# Editing a nanobody against a CobE/GbiG C-terminal domain protein

Target, a CobE/GbiG C-terminal domain-containing protein from Alphaproteobacteria: MIAGIGFKSTVTITSFNELFESYIKRYSAFTVATSKEKAINAVFLKFVSTNHLKLVQIEEDAIYNIITPTVSHLSKKFKNVGSFCEAAALAAGGSASKIICERKISSDRLATIAIAETDGD

Starting binder, a nanobody (VHH): QVQLQESGGGLVQAGGSLRLSCAASGSISDDDLVGWYRQAPGKQREFVAISVQGVTFEAGSVKGRFTISRDNAKNTVYLQMNSLEPEDTAVYYCNVFKGGKDYWGQGTQVTVSA

Predicted starting complex, target first:
């Protein structure tokens, strides 16, 4: 199980703790994925550290190729993916992964999550 | 509680290199967030490099010149600084985030002369 996570630069620890209690624990999705650009956010990294989560960084163009309806084979394979967090979860899970929890948003609207099931689990 | 002791600062000519060390009084695990920050006179403290779970992040201004590393067996964090420039002159601070708390060293002065 992999959690794809998106967030605004103004995200708080409360935003992430809500997603942890509501989704990460429920799905046992203790591997979290986001883009390299987002992964340097101090609040996010402290959240990862505090909860002993496994961090996976995704290249920005891998996420872009899944979201964008171009000639990319990843975009074609994941036809219904329209969000950053879903794309990050699928990119980290690999070609055999599928979304089992679609995009959810924190109450303060500062962070998003999606859960992917991986074939190797 | 973690106590941090920086060393390896000093005066160096432009183009030179320094290696900063930060010894921690307690164990550091891969899940602990470690980092280096710096503060030049009259400026805010700024991010230099951080690491968690073997993944490293460097500020754009030091990318390709500075490398963060750590040796968990020695409870030590390093900053290798190459191709130093006068603009790198600052007090460098070691940081460890462990158990939900930030720990800071006292800082070590790095001075780069032209």
């Amino acid at each position: 199980m992999i959690a794809g996570i998106g967030f605004k630069s103004t995200v708080t620890i409360t935003s992430f703790n809500e997603l942890f209690e509501s989704y990460i624990k429920r799905y046992s999705a203790f591997t979290v994925a986001t883009s390299k650009e987002k992964a340097i956010n101090a609040v996010f990294l402290k959240f990862v550290s505090t909860n002993h989560l496994k961090l996976v960084q995704i290249e920005e163009d891998a996420i872009y190729n899944i979201i964008t309806p171009t000639v990319s084979h990843l975009s074609k394979k994941f036809k219904n993916v329209g969000s950053f967090c879903e794309a990050a979860a699928l990119a980290a899970g690999g070609s055999a992964s599928k979304i089992i929890c679609e995009r959810k948003i924190s109450s303060d609207r500062l962070a998003t999550i999606a859960i992917a099931e991986t074939d190797g689990d | 509680q973690v106590q941090l002791q920086e060393s390896g600062g000093g005066l160096v000519q432009a183009g030179g290199s320094l290696r900063l060390s930060c010894a921690a009084s307690g164990s550091i695990s891969d899940d602990d967030l470690v980092g280096w920050y710096r503060q030049a006179p009259g400026k805010q403290r700024e991010f230099v490099a951080i690491s968690v779970q073997g993944v490293t992040f460097e500020a754009g201004s030091v990318k390709g010149r500075f490398t963060i590393s750590r040796d968990n067996a020695k409870n030590t964090v390093y900053l290798q600084m190459n191709s130093l420039e006068p603009e790198d002159t600052a007090v460098y601070y070691c940081n460890v985030f462990k158990g939900g708390k930030d720990y800071w060293g006292q800082g070590t002065q790095v001075t780069v002369s032209a």

Numbering is sequential along each chain, not by an antibody scheme. Every structure and binding outcome here is computed, not measured.

The target site comprises helical residues (Ala39, Ile40, Leu45, Lys46, Val48, Ser49, Thr50), a loop (His52, Leu53) and a strand (Lys54, Leu55, Gln57). The nanobody meets it with CDR1, CDR2 and CDR3. The starting design is the first lead.

## Round 1

Entry for Leu33Ile + Phe57Met. Predicted verdict: impaired binder.

In the lead, binder Leu33 (CDR1) rests on target Leu45, and binder Phe57 (CDR2) covers target Ala39, Ile40, Leu45 and Gln57. The variant has no reliable pose. Both replacements are hydrophobic, so shape may matter here as well as greasiness.

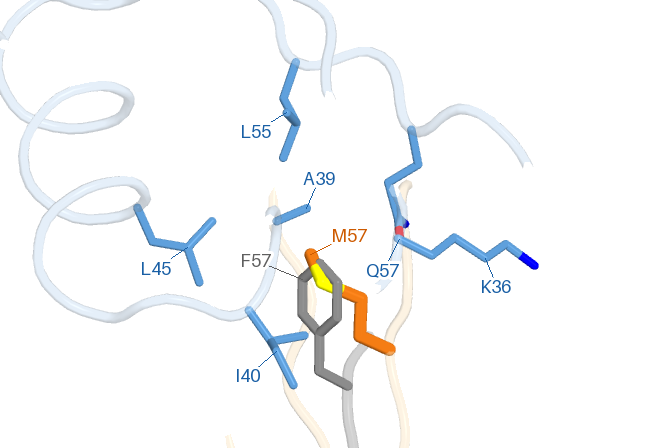
Phe57Met near target Ala39, Ile40 and Leu45, with the old side chain gray, the new one orange and target residues blue. These views use one predicted model apiece and draw its polar contacts as dashes; only those that persist from model to model count as bonds in the text.

## Round 2

The binder with Val52Phe + Phe97Glu is predicted to bind less avidly than the current lead.

Binder Val52 (CDR2) only grazes target Leu45 and Leu55, while binder Phe97 (CDR3) lies against target Lys46 and Ser49. The variant cannot be placed confidently. Glutamate could in principle pair with that lysine, but lacks the ring's broad packing surface.

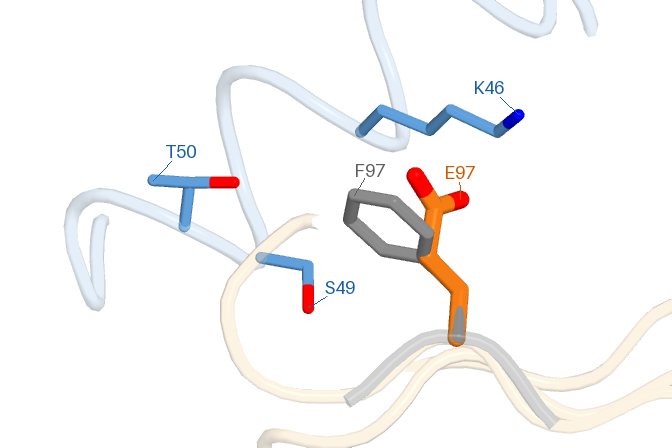
Phe97Glu, laid onto the earlier pose, near target Lys46, Ser49 and Thr50.

## Round 3

I'd call Asp31Asn + Phe57Leu a predicted loser for binding.

Binder Asp31 (CDR1) hydrogen-bonds to target His52 and, through its own backbone, to target Ser49. Asparagine removes its charge, while leucine shrinks binder position 57. No dependable pose emerges, and either edit could be responsible.

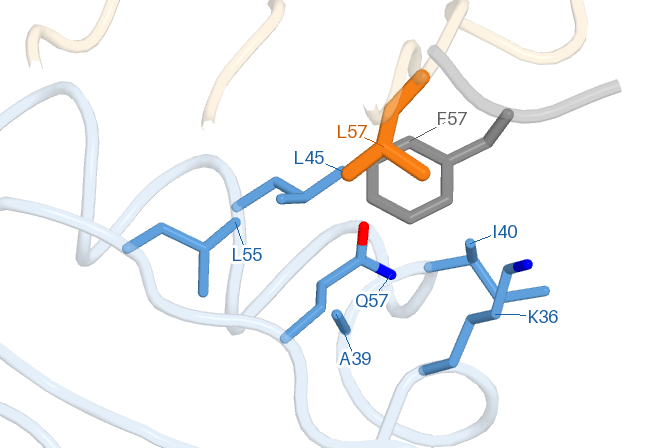
Phe57Leu near target Ala39, Ile40, Leu45 and Gln57.

## Round 4

In the Phe57Trp + Phe97Asn variant, modelled recognition of the target is poorer than in the current lead.

Both of the binder's contacting phenylalanines change, and the pose becomes uncertain. Tryptophan may be too bulky beside target Ala39 and Ile40, or asparagine too small and polar to cover target Lys46 and Ser49.

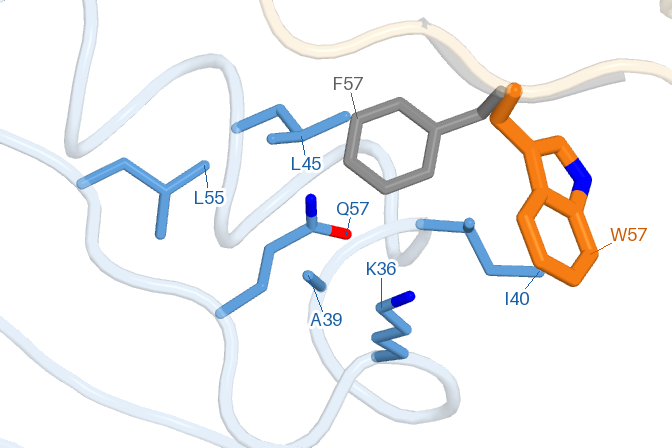
Phe57Trp, laid onto the earlier pose, near target Ala39, Ile40, Leu45 and Gln57.

## Round 5

It seems from the prediction that Val52Tyr + Val55Thr is favorable to binding.

Where valine made only glancing contact, binder Tyr52 packs against target Val48 and Ser49 and hydrogen-bonds to the backbone of target Val48 and Leu53. This plausibly outweighs the losses: binder Thr55 (CDR2) only brushes target Gln57, which valine packed against; binder Gln53 loses its bond to the target Leu55 backbone; and binder Phe57 leaves target Leu45. Both edits are carried forward.

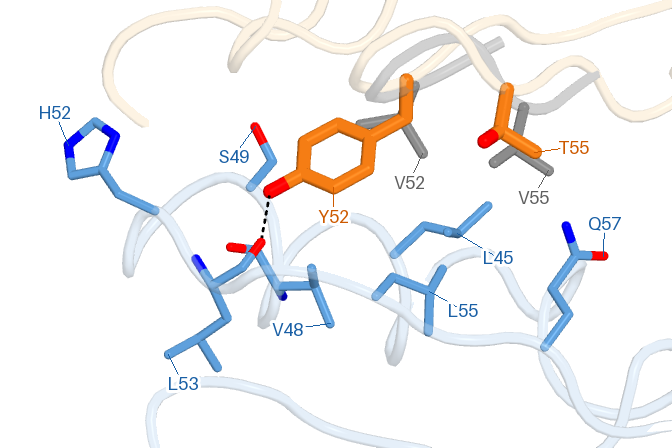
Val52Tyr + Val55Thr near target Val48, Ser49, Leu53 and Gln57.

## Round 6

Entry for Gln53Trp + Gly54Glu. Predicted verdict: impaired binder.

In CDR2, binder Gln53 hydrogen-bonds to the target Leu53 backbone, whereas tryptophan just skims target Leu53 and Lys54. Binder Glu54 approaches that lysine without forming a salt bridge. Binder Thr55 now packs against target Gln57, but this apparently cannot replace the lost hydrogen bond.

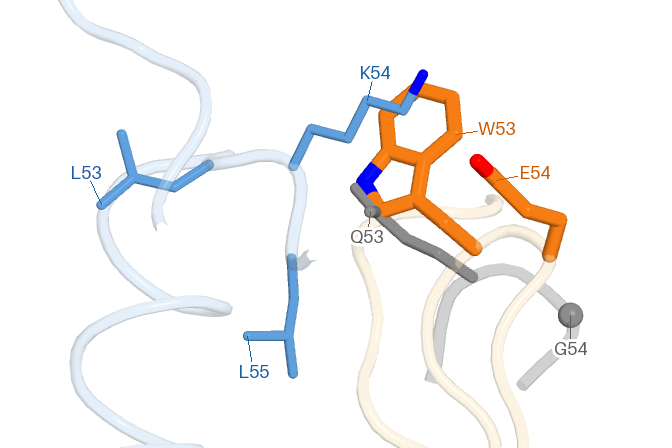
Gln53Trp + Gly54Glu near target Leu53, Lys54 and Leu55.

## Round 7

The binder with Asp31Ser + Leu33Glu is expected to bind far less avidly than the current lead.

No trustworthy pose remains. Serine may be too short to reach target His52 as binder Asp31 does, and glutamate puts a charge where binder Leu33 meets the hydrophobic target Leu45.

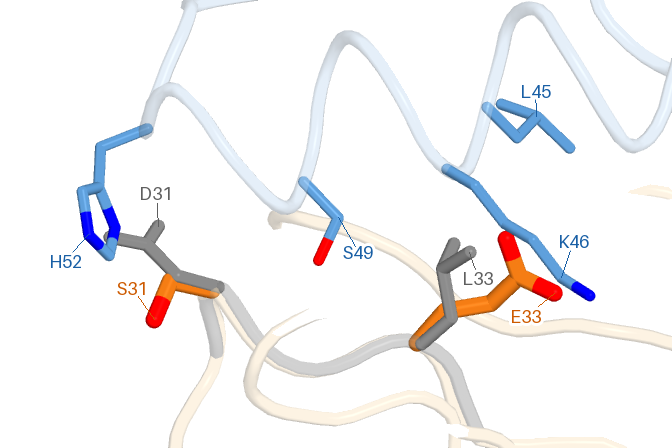
Asp31Ser + Leu33Glu, laid onto the earlier pose, near target Leu45, Ser49 and His52.

## Round 8

I'd call Thr55Asn + Phe97Tyr about neutral for predicted binding.

Binder Tyr97 keeps the ring's packing against target Lys46 and Ser49 and adds a hydrogen bond to target Thr50. Binder Asn55 turns a faint contact with target Gln57 into a hydrogen bond, and binder Phe57 regains target Leu45. These gains bring no clear advantage, perhaps because exposed polar groups already bond well with water. Neither edit is kept.

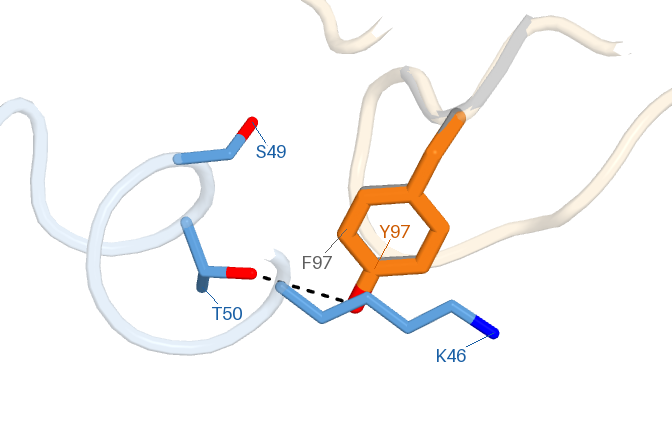
Phe97Tyr near target Lys46, Ser49 and Thr50.

## Round 9

In the Tyr52Val + Gln53Asn variant, computed recognition is far poorer than in the current lead.

The pose is no longer reliable. Returning binder position 52 to valine removes the tyrosine's reach, and asparagine, one methylene shorter than binder Gln53, may miss the target Leu53 backbone. The starting design held a pose with valine, so the reversion is unlikely to be the whole explanation.

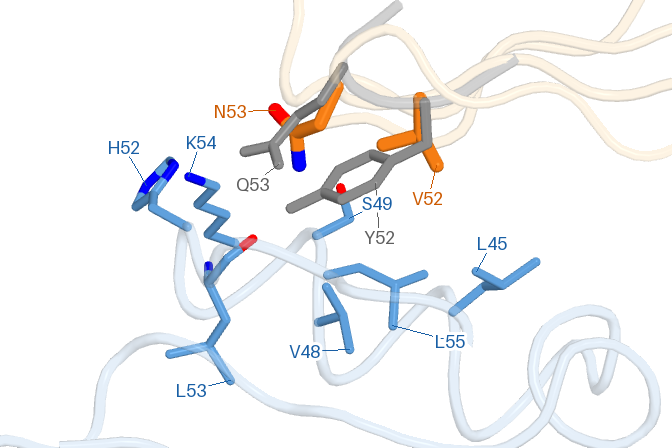
Tyr52Val + Gln53Asn, laid onto the earlier pose, near target Val48, Ser49 and Leu53.

## Round 10

It seems that Tyr52Ile + Thr56Leu, placed in the current lead, is favorable to predicted binding.

Binder Ile52 gives up the tyrosine's hydrogen bonds and packs against target Ser49. Meanwhile, binder Gln53 recovers its bond to the target Leu55 backbone, and binder Phe57 returns to target Leu45. Isoleucine may fill the space while letting its neighbors settle. Binder position 56 (CDR2) makes no lasting contact before or after, so its contribution is unclear. Both edits are carried forward.

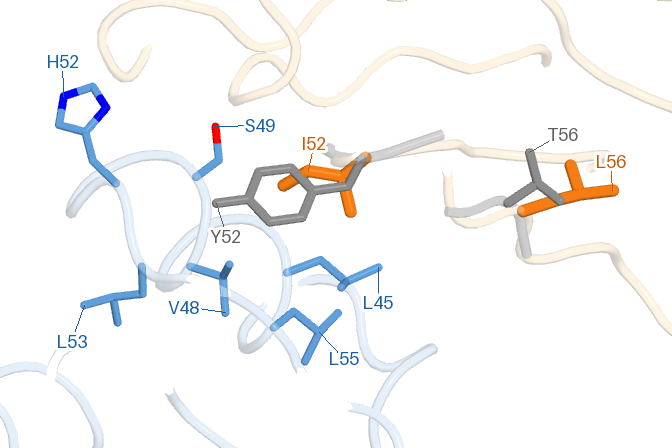
Tyr52Ile + Thr56Leu, with target Leu45, Val48, Ser49 and Leu55.

## Round 11

Entry for Gly54Glu + Gly100Thr. Predicted verdict: improved binder.

Binder Glu54 makes no steady contact, and binder Thr100 (CDR3) grazes target Thr50 just as glycine did. The differences lie nearby: binder Thr55 hydrogen-bonds to target Gln57 and the binder Gly99 backbone to target Thr50, although binder Ile50 loses its packing on target Leu45. Replacing flexible glycines may steady the loops. The result also points to Trp53 as the likelier problem in round 6. Both edits are carried forward.

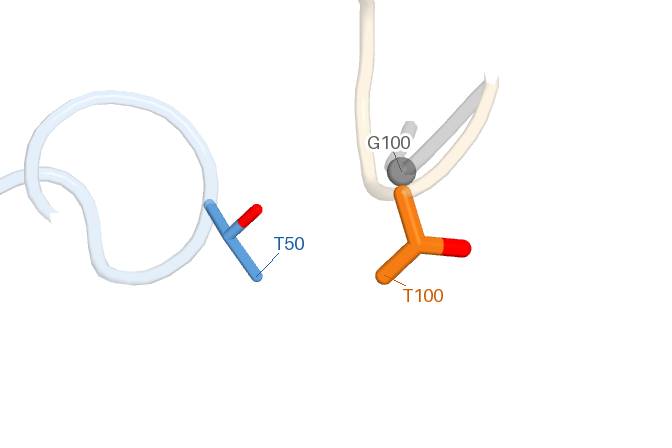
Gly100Thr near target Thr50.

## Round 12

The binder with Ile52Leu + Asp102Ser is predicted to bind less avidly than the current lead.

Binder Ile52 now packs against target Val48 and Ser49; leucine keeps both and adds target Leu45. However, serine abolishes the salt bridge from binder Asp102 (CDR3) to target Lys46, and binder Phe47, in the framework, loses contact with target Ile40. The missing charge pair is the likeliest cause.

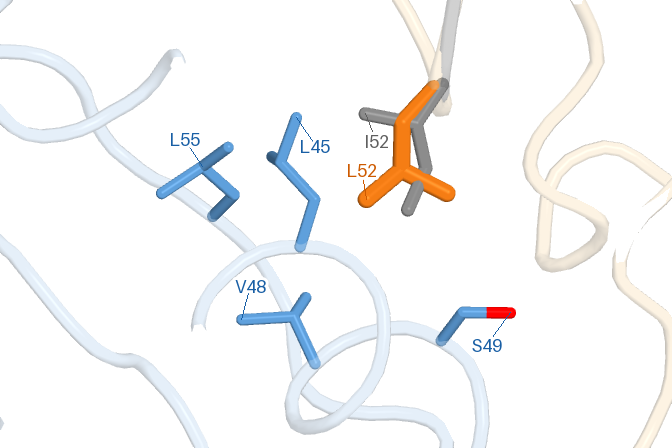
Ile52Leu near target Leu45, Val48 and Ser49.

## Round 13

I'd call Asp31Tyr + Gln53Thr a heavy loser for predicted binding.

The variant finds no convincing pose. Tyrosine may crowd target His52 where binder Asp31 fits, and threonine probably lacks the reach of binder Gln53 to the backbone of target Leu53 and Leu55.

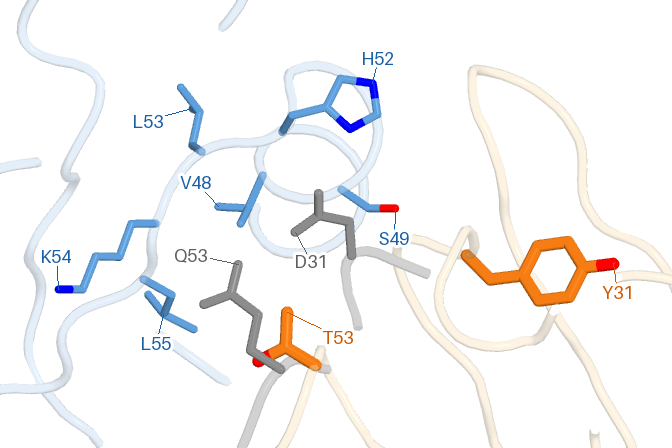
Asp31Tyr + Gln53Thr, laid onto the earlier pose, near target Ser49, His52, Leu53 and Leu55.

## Round 14

In the Gly99Phe + Thr100Asn variant, modelled recognition is poorer than in the current lead.

Binder Asn100 gains a hydrogen bond to target Thr50, but binder Phe99 loses the glycine's backbone bond to that residue and makes no stable contact of its own. The bond from binder Thr55 to target Gln57 also goes. Glycine may permit a CDR3 shape that phenylalanine disfavors.

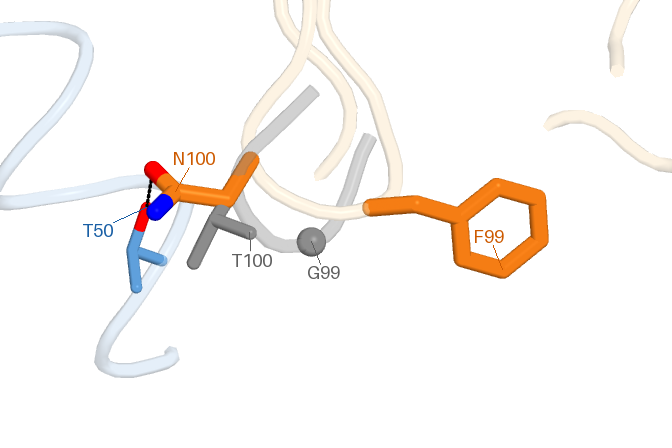
Gly99Phe + Thr100Asn near target Thr50.

## Round 15

It seems that Asp32Arg + Leu33Ile is strongly unfavorable to predicted binding.

Binder Asp32 (CDR1) only brushes target Ser49, yet the variant has no dependable pose. Arginine brings a positive charge toward target Lys46, and isoleucine's earlier branching may fit target Leu45 poorly. Ile33 also accompanied an uncertain pose in round 1, likewise alongside another edit.

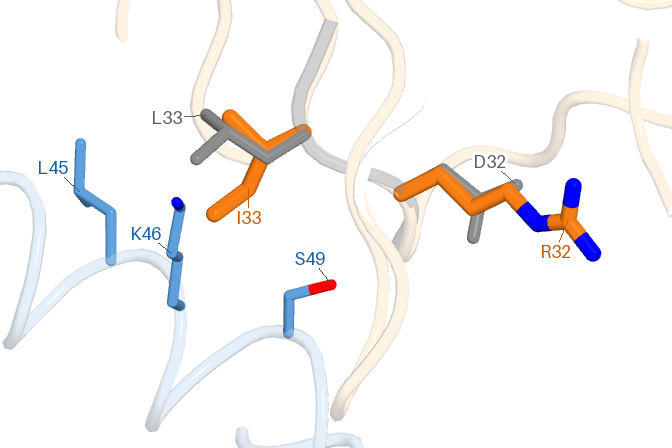
Asp32Arg + Leu33Ile, laid onto the earlier pose, near target Leu45, Lys46 and Ser49.

## Round 16

Entry for Leu33Arg + Phe57Trp. Predicted verdict: severely impaired binder.

Binder Leu33 and Phe57 both pack against target Leu45. With one made charged and the other enlarged, the binder cannot be placed reliably, consistent with a hydrophobic patch that needs a close fit.

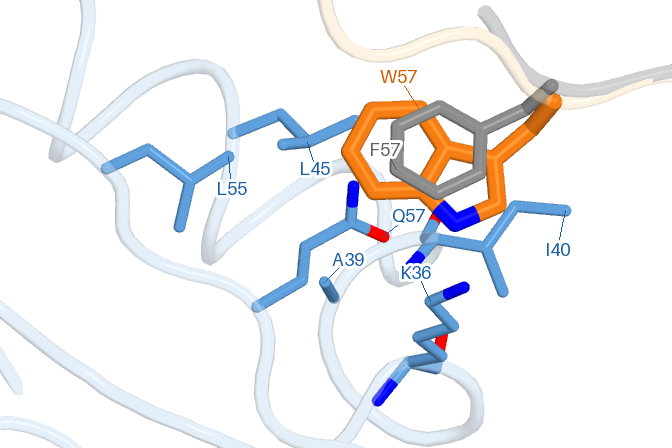
Phe57Trp, laid onto the earlier pose, near target Ala39, Ile40, Leu45 and Gln57.

## Round 17

The binder with Ile52Leu + Phe97Asn is expected to bind far less avidly than the current lead.

The pose is again uncertain. Binder Leu52 packed against the target in round 12, so suspicion falls mainly on removing the binder Phe97 ring from target Lys46 and Ser49.

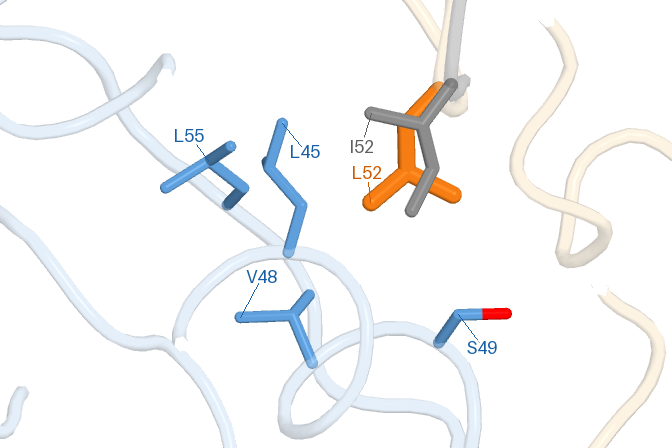
Ile52Leu near target Leu45, Val48, Ser49 and Leu55.

## Round 18

I'd call Leu33Tyr + Phe97Thr a heavy loser for predicted binding.

No credible pose is found. Tyrosine may overfill the space binder Leu33 occupies beside target Leu45, while threonine probably cannot span target Lys46 and Ser49 as binder Phe97 does.

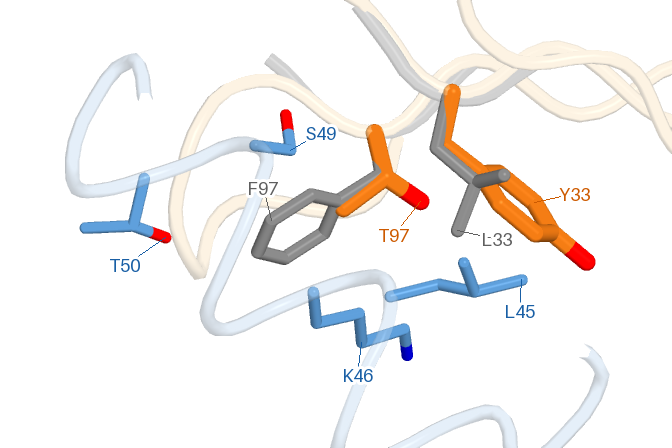
Leu33Tyr + Phe97Thr, laid onto the earlier pose, near target Leu45, Lys46 and Ser49.

## The final design and what the target wants

The best design comes from round 11 and carries Val52Ile + Gly54Glu + Val55Thr + Thr56Leu + Gly100Thr. It is predicted to bind far better than the start, with moderate confidence in its modelled interface.

Final binder: QVQLQESGGGLVQAGGSLRLSCAASGSISDDDLVGWYRQAPGKQREFVAISIQETLFEAGSVKGRFTISRDNAKNTVYLQMNSLEPEDTAVYYCNVFKGTKDYWGQGTQVTVSA

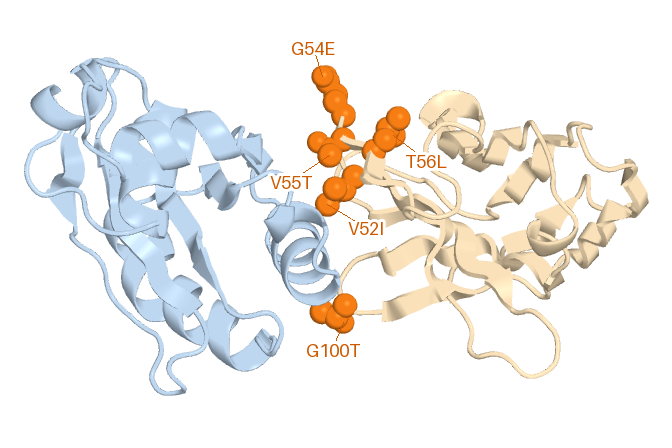
The final complex, with the target pale blue, the binder pale orange and side chains that differ from the start as orange spheres.

Because edits came in pairs, preferences at single positions are inferences. The predictions favor a fitted hydrophobic core: binder Leu33 on target Leu45, and binder Phe57 across target Ala39, Ile40, Leu45 and Gln57, with binder Phe47 also on target Ile40. Binder position 97 favors an aromatic ring, phenylalanine or tyrosine, against target Lys46 and Ser49. Binder position 52 suits a side chain larger than valine that reaches target Val48 and Ser49, with isoleucine in the best design.

Around this core, the predictions favor polar partners: binder Asp31 for target His52 and Ser49, binder Gln53 for the target Leu53 and Leu55 backbone, and binder Asp102 for target Lys46. A small polar residue at binder position 55 can bond to target Gln57, and binder Gly99 offers its backbone to target Thr50.

They argue against replacing binder Asp31, Leu33, Gln53 or Phe57, even conservatively, and against a non-aromatic residue at 97, bulk at 99 or loss of the charge at 102. Added hydrogen bonds do not guarantee better predicted binding, so the favored designs keep these anchors and vary the loop positions beside them.